Mutating a minibinder against the antiterminator LoaP

The target is the antiterminator LoaP from Spirochaetales, possibly a single domain of it.

Target sequence: MNYYAVQVQTGNEEKIIDKAKKILQDRLDKQNFLFPKKSLKIRKSGLFKQELKPIFPGYFFIQVENIDTELYNTLKSIHGFYRFLKNNQEITPLTGKDLSILQHFLKFGQNISASQVYFDENDRICIVEGPLKGLEGLIIKVDKRKKRAKIKMDFANDSILIDLGFELIKGLE

Starting minibinder: DAEQVSRRMVELVYLASHMYHILEEYDVPEQAKRDYRDMKRKVHALHRRHERYASLSPGEQREVRRKIREYIREARRFIRKYQ

All structures and outcomes here come from computational prediction, and none is measured.

1. Per the model, p.His44Tyr probably leaves affinity for the target about the same. His44, on binder helix 2, rests against the target's Tyr118 and Leu172 and hydrogen-bonds to the Leu172 backbone. Tyrosine preserves these contacts and also reaches Asp120 and Glu121 on the target. Either ring seems adequate, and the extra reach brings no clear gain. The starting design remains the incumbent.

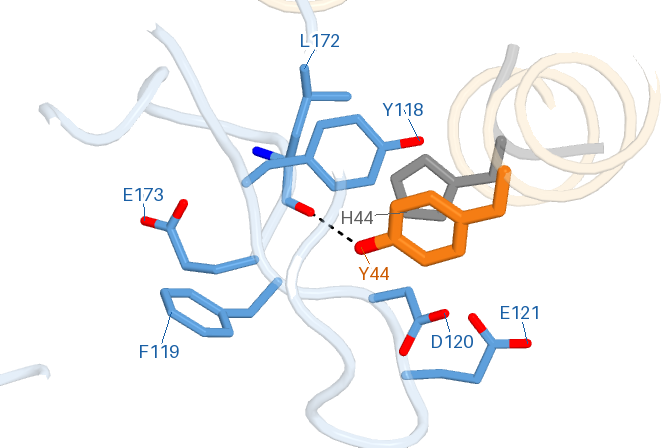
Binder p.His44Tyr, old side chain in gray and new in orange, with target residues including Tyr118, Asp120, Glu121 and Leu172 in blue. Only one of the repeated predictions is pictured each time, with dashes for its possible hydrogen bonds; the text counts only contacts that most of the models share.

2. Relative to the incumbent, p.Val43Trp seems to strongly disfavor complex formation. Val43, on helix 2, only grazes the target's Leu172, and with tryptophan the model cannot place the binder reliably. The bulky indole may crowd Leu172 or the binder's own helices. The mutation is dropped.

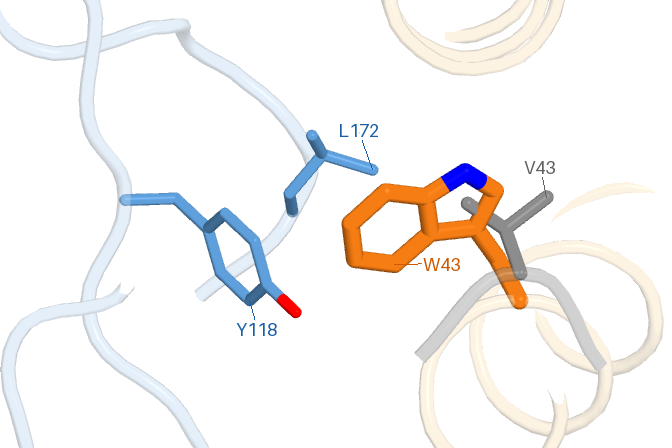
Binder p.Val43Trp with target Tyr118 and Leu172.

3. Checked p.Ser17Gly with p.Glu24Ile in silico; the pair looks like a major downgrade. On helix 1, Ser17 hydrogen-bonds to the backbone of target Lys170, while Glu24 has no consistent partner on the target. The candidate has no dependable binding pose. Glycine removes the hydroxyl and tends to loosen helices, which could explain this, but the isoleucine may share the blame. Neither is kept.

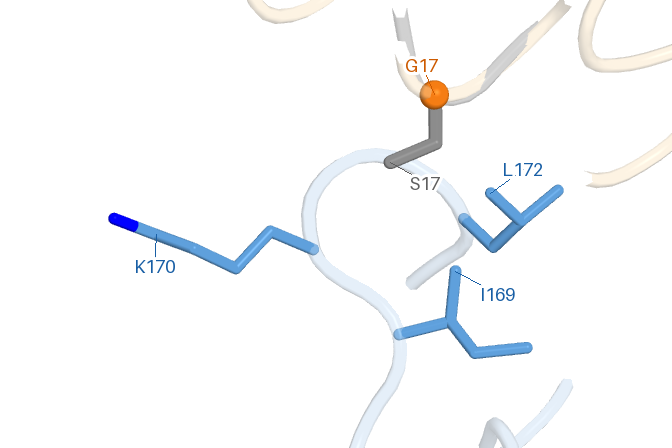
Binder p.Ser17Gly, overlaid on the earlier design's pose, with target Ile169, Lys170 and Leu172.

4. It seems that p.Tyr20Lys, placed in the incumbent, is unfavorable to predicted binding. The ring of Tyr20, on helix 1, lies against the target's Lys170 and Gly171. With lysine, the placement of the binder becomes uncertain. A flexible, positive side chain is probably a poor substitute for a flat ring here, especially beside another lysine. Tyr20 stays.

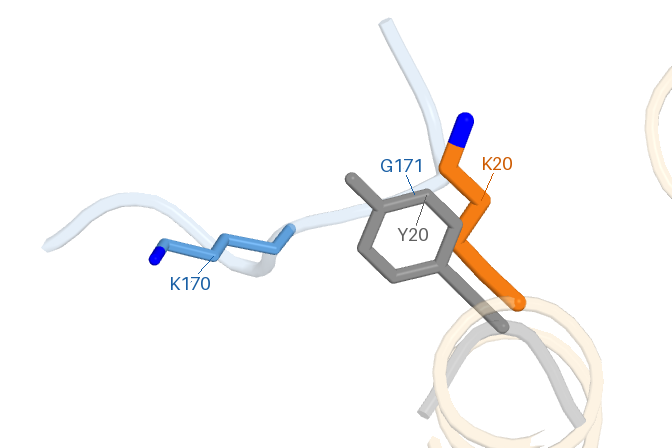
Binder p.Tyr20Lys with target Lys170 and Gly171.

5. The predicted affinity of the p.Ser17Asn variant comes out far behind the incumbent's. Asparagine can form hydrogen bonds, yet no reliable pose emerges to replace the one in which Ser17 bonds to the target's Lys170 backbone. Taken with candidate 3, this suggests the site needs a hydroxyl at serine's short reach, which neither glycine nor a larger amide supplies. Ser17 stays.

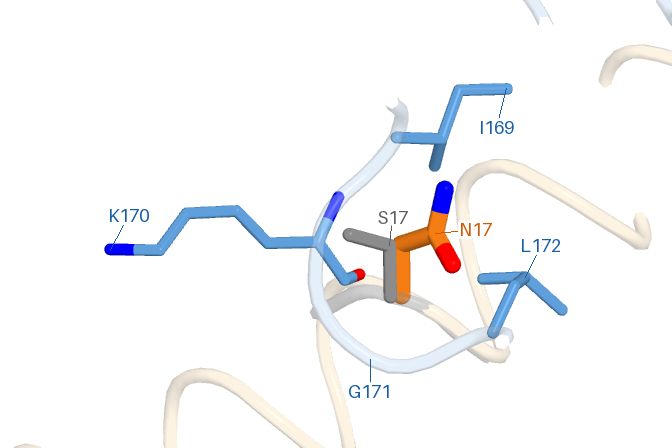
Binder p.Ser17Asn, overlaid on the earlier design's pose, with target Ile169, Lys170, Gly171 and Leu172.

6. p.Glu51Tyr weakens predicted binding. Glu51, on helix 2, forms a salt bridge with the target's Arg124. Tyrosine instead hydrogen-bonds to target Glu136 and the Ile127 backbone, and leans on Lys133 and Glu136. These new contacts apparently do not make up for the lost charge pair. The incumbent is unchanged.

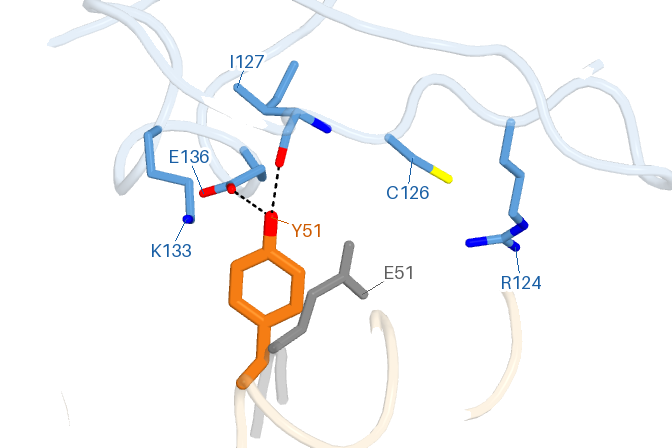
Binder p.Glu51Tyr with target Arg124, Ile127, Lys133 and Glu136.

7. Per the model, p.Ser6Gln with p.Phe78His probably boosts affinity for the target. Ser6, on helix 1, makes no lasting contact, whereas the longer glutamine hydrogen-bonds to the backbone of target Val128. Position 78, on helix 3, engages the target with neither side chain. The new bond is a plausible source of the gain, though the two mutations are not tested separately. Both enter the new incumbent.

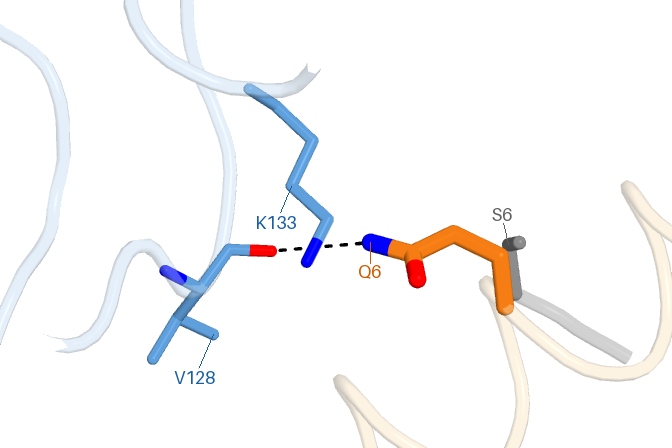
Binder p.Ser6Gln with target Val128 and Lys133.

8. Relative to the incumbent, p.Arg48Trp seems to heavily disfavor complex formation. In the incumbent, Arg48 on helix 2 forms salt bridges with the target's Asp120 and Glu121. Tryptophan finds no stable partner, and the binder adopts a different pose. The positive charge facing this acidic pair probably helps fix the binder's orientation. Arg48 stays.

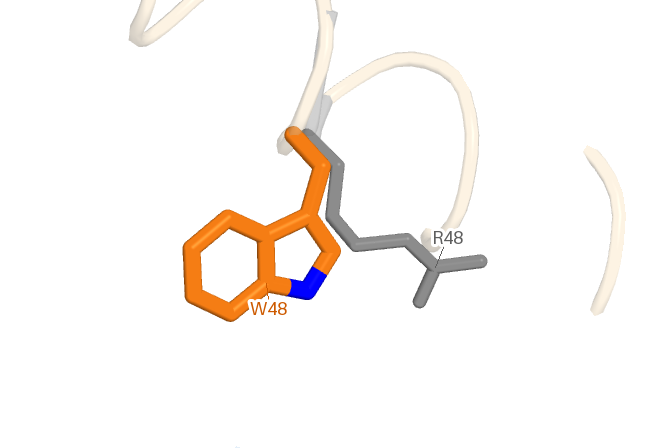
Binder p.Arg48Trp, with the old binder overlaid on the new pose and no target residue close enough to draw.

9. Checked p.Leu23Val in silico; it looks like a binder upgrade. Neither leucine nor valine at this helix 1 position touches the target consistently, so the contacts do not explain the gain. An adjustment within the binder's own fold is possible. Val23 joins the incumbent.

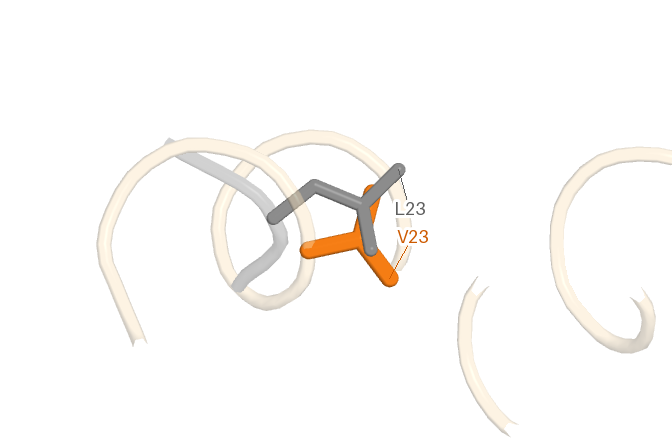
Binder p.Leu23Val, with no target residue near enough to be drawn.

10. It seems that p.Val10Leu with p.Tyr71Arg is highly unfavorable to predicted binding. Val10, on helix 1, nestles against the target's Val128 and Glu129, while Tyr71, on helix 3, has no regular target contact. The model settles on no trustworthy pose for the candidate. Leucine may fit valine's spot poorly, or arginine may disturb the binder's fold, and this pairing cannot tell the two apart. Both are discarded.

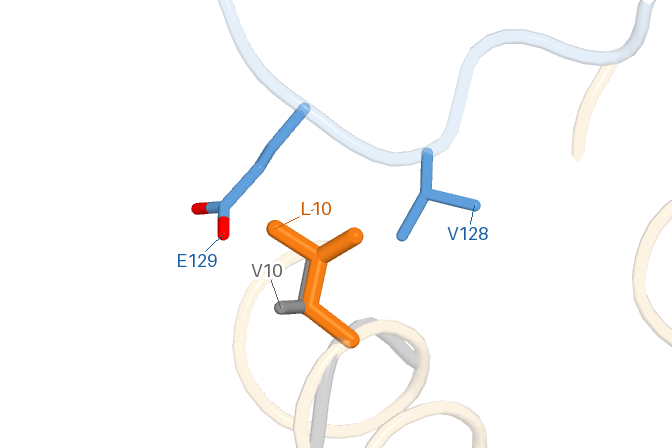
Binder p.Val10Leu, overlaid on the earlier design's pose, with target Val128 and Glu129.

11. Set against the incumbent, the p.Tyr14Arg variant comes out ahead in predicted affinity. Tyr14, on helix 1, hydrogen-bonds to the target's Glu129 and lies against both Glu129 and Ile169. Arginine gives up that packing and forms a salt bridge with Glu129. A complementary charge appears to suit this carboxylate better than a neutral ring does. Arg14 is carried forward in the new incumbent.

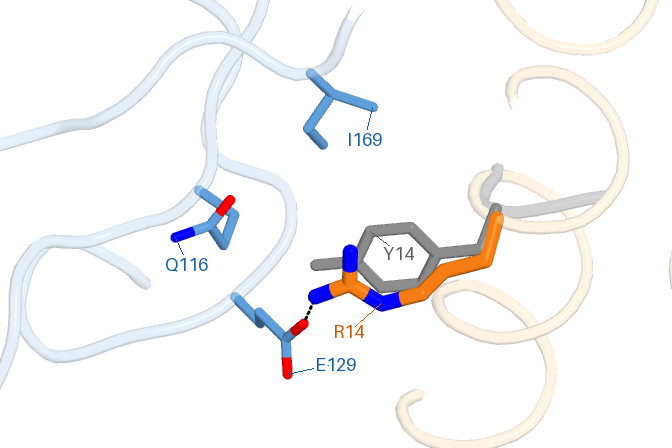
Binder p.Tyr14Arg with target Gln116, Glu129 and Ile169.

12. p.His47Phe has no clear effect on predicted binding. His47, on helix 2, sits against the target's Tyr118, Cys126 and Val128, and hydrogen-bonds to Tyr118 and the Ile127 backbone. Phenylalanine keeps the packing without the hydrogen bonds, and binder Glu51 now lies near the like-charged target Glu136. Either ring packing matters most here, or the more hydrophobic ring offsets these costs. His47 stays.

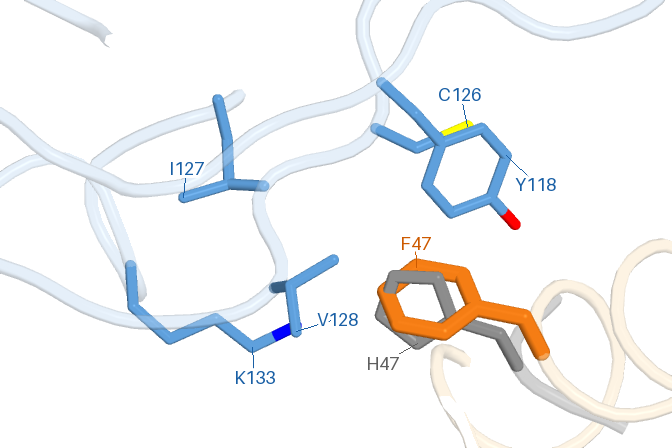
Binder p.His47Phe with target Tyr118, Cys126, Ile127 and Val128.

13. Per the model, p.Ser55Ala probably does not alter affinity for the target. Neither small side chain holds a target contact from this helix 2 position, which fits the neutral result. The incumbent keeps Ser55.

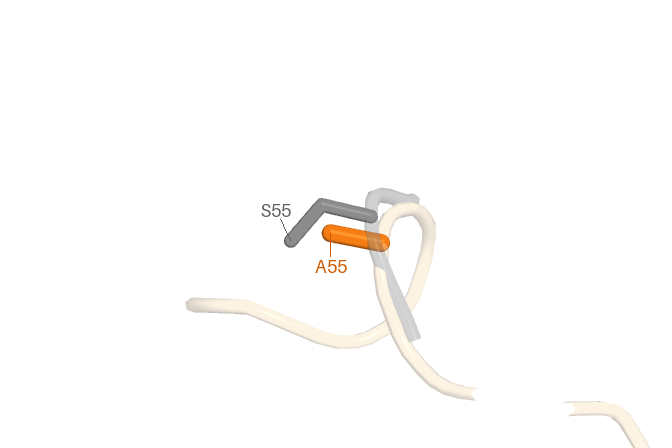
Binder p.Ser55Ala, with no target residue within drawing range.

14. Relative to the incumbent, p.Val13Phe seems to sharply disfavor complex formation. Val13, on helix 1, fits among the target's hydrophobic Val128, Ile169 and Leu172. Phenylalanine retains Val128 and Leu172 but exchanges Ile169 for Tyr118. Meanwhile, binder His44 loses its packing with Leu172, and His47 its packing with Val128. The ring is probably too large, displacing helix 2 from a patch the two helices share. Val13 stays.

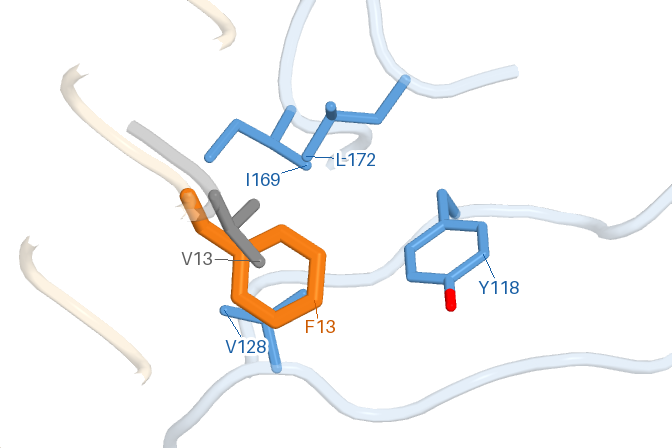
Binder p.Val13Phe with target Tyr118, Val128, Ile169 and Leu172.

15. Checked p.Val10Ala with p.Arg14Tyr in silico; together they look like a large downgrade. The packing of Val10 on target Val128 and Glu129 disappears, as does the salt bridge from Arg14 to Glu129. The binder moves, with Ala10 against target Arg83 and Tyr14 against Asp158 and Ile160, hydrogen-bonded to the Ser159 backbone. This candidate differs from candidate 9 only by Ala10, so the move likely reflects alanine being too small to anchor helix 1. Neither mutation is kept.

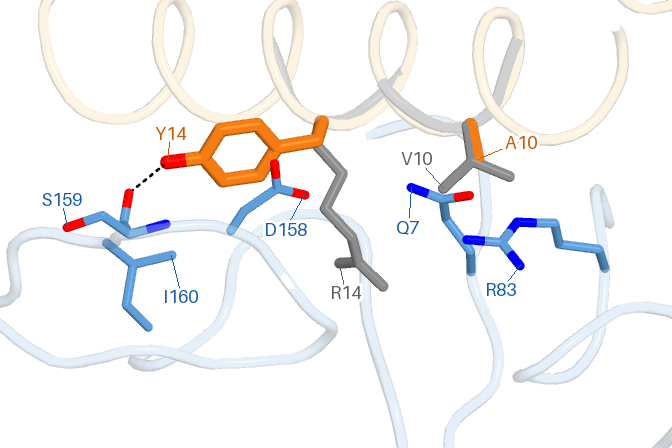
Binder p.Arg14Tyr and p.Val10Ala, with the old binder overlaid on the new pose, beside target Arg83, Asp158, Ser159 and Ile160.

16. It seems that p.Ala16Tyr, placed in the incumbent, is very unfavorable to predicted binding. Ala16, on helix 1, just brushes the target's Leu172, and tyrosine leaves the complex without a well-defined pose. As at position 43, a light touch on Leu172 apparently does not mean there is room for a ring. Ala16 stays.

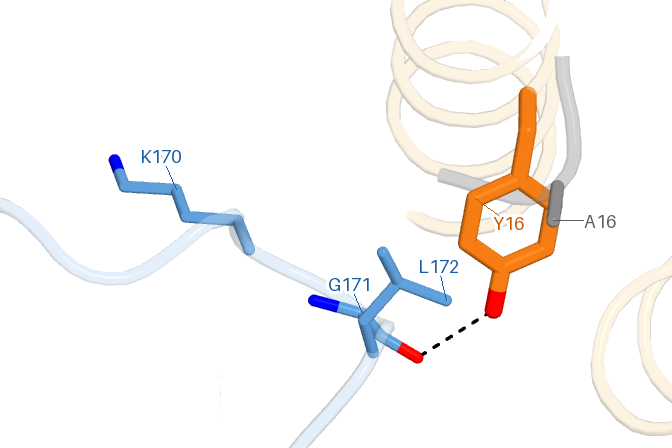
Binder p.Ala16Tyr with target Lys170, Gly171 and Leu172.

The best design overall is candidate 11, carrying p.Ser6Gln, p.Tyr14Arg, p.Leu23Val and p.Phe78His. It is predicted to bind far better than the starting design, and its interface is modelled with confidence.

Final sequence: DAEQVQRRMVELVRLASHMYHIVEEYDVPEQAKRDYRDMKRKVHALHRRHERYASLSPGEQREVRRKIREYIREARRHIRKYQ

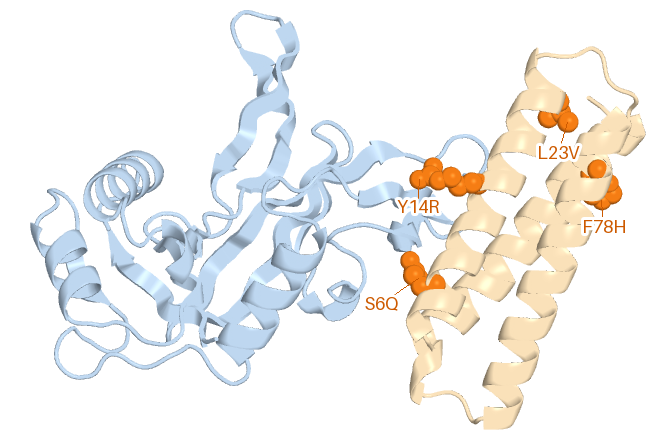
The whole final complex, with the target in pale blue, the binder in pale orange and side chains that differ from the start as orange spheres.

The predictions favor a binder whose helices 1 and 2 cover the target's strand residues Tyr118, Cys126 and Val128 and hold the loop from Ile169 to Glu173. At the hydrophobic center, they favor compact valines at binder positions 10 and 13, with a ring at 44 (histidine or tyrosine) and at 47 (histidine or phenylalanine). Along the loop, they favor Ser17 bonded to the target's Lys170 backbone and Tyr20 lying on Lys170 and Gly171. Binder Tyr36 and Lys40 also bond to this loop's backbone, though neither is varied.

Around that center, the predictions favor matched charges: binder Arg14 with target Glu129, Arg48 with Glu121, and Glu51 with Arg124. Binder Gln6 adds a hydrogen bond to the target's Val128 backbone, although its benefit is seen only together with His78. Val23 helps for reasons the contacts do not reveal.

The changes to avoid, on these predictions, are large rings at binder positions 13, 16 and 43, shrinking Val10, replacing Ser17 or Tyr20, and trading the charges at 48 and 51 for aromatic side chains.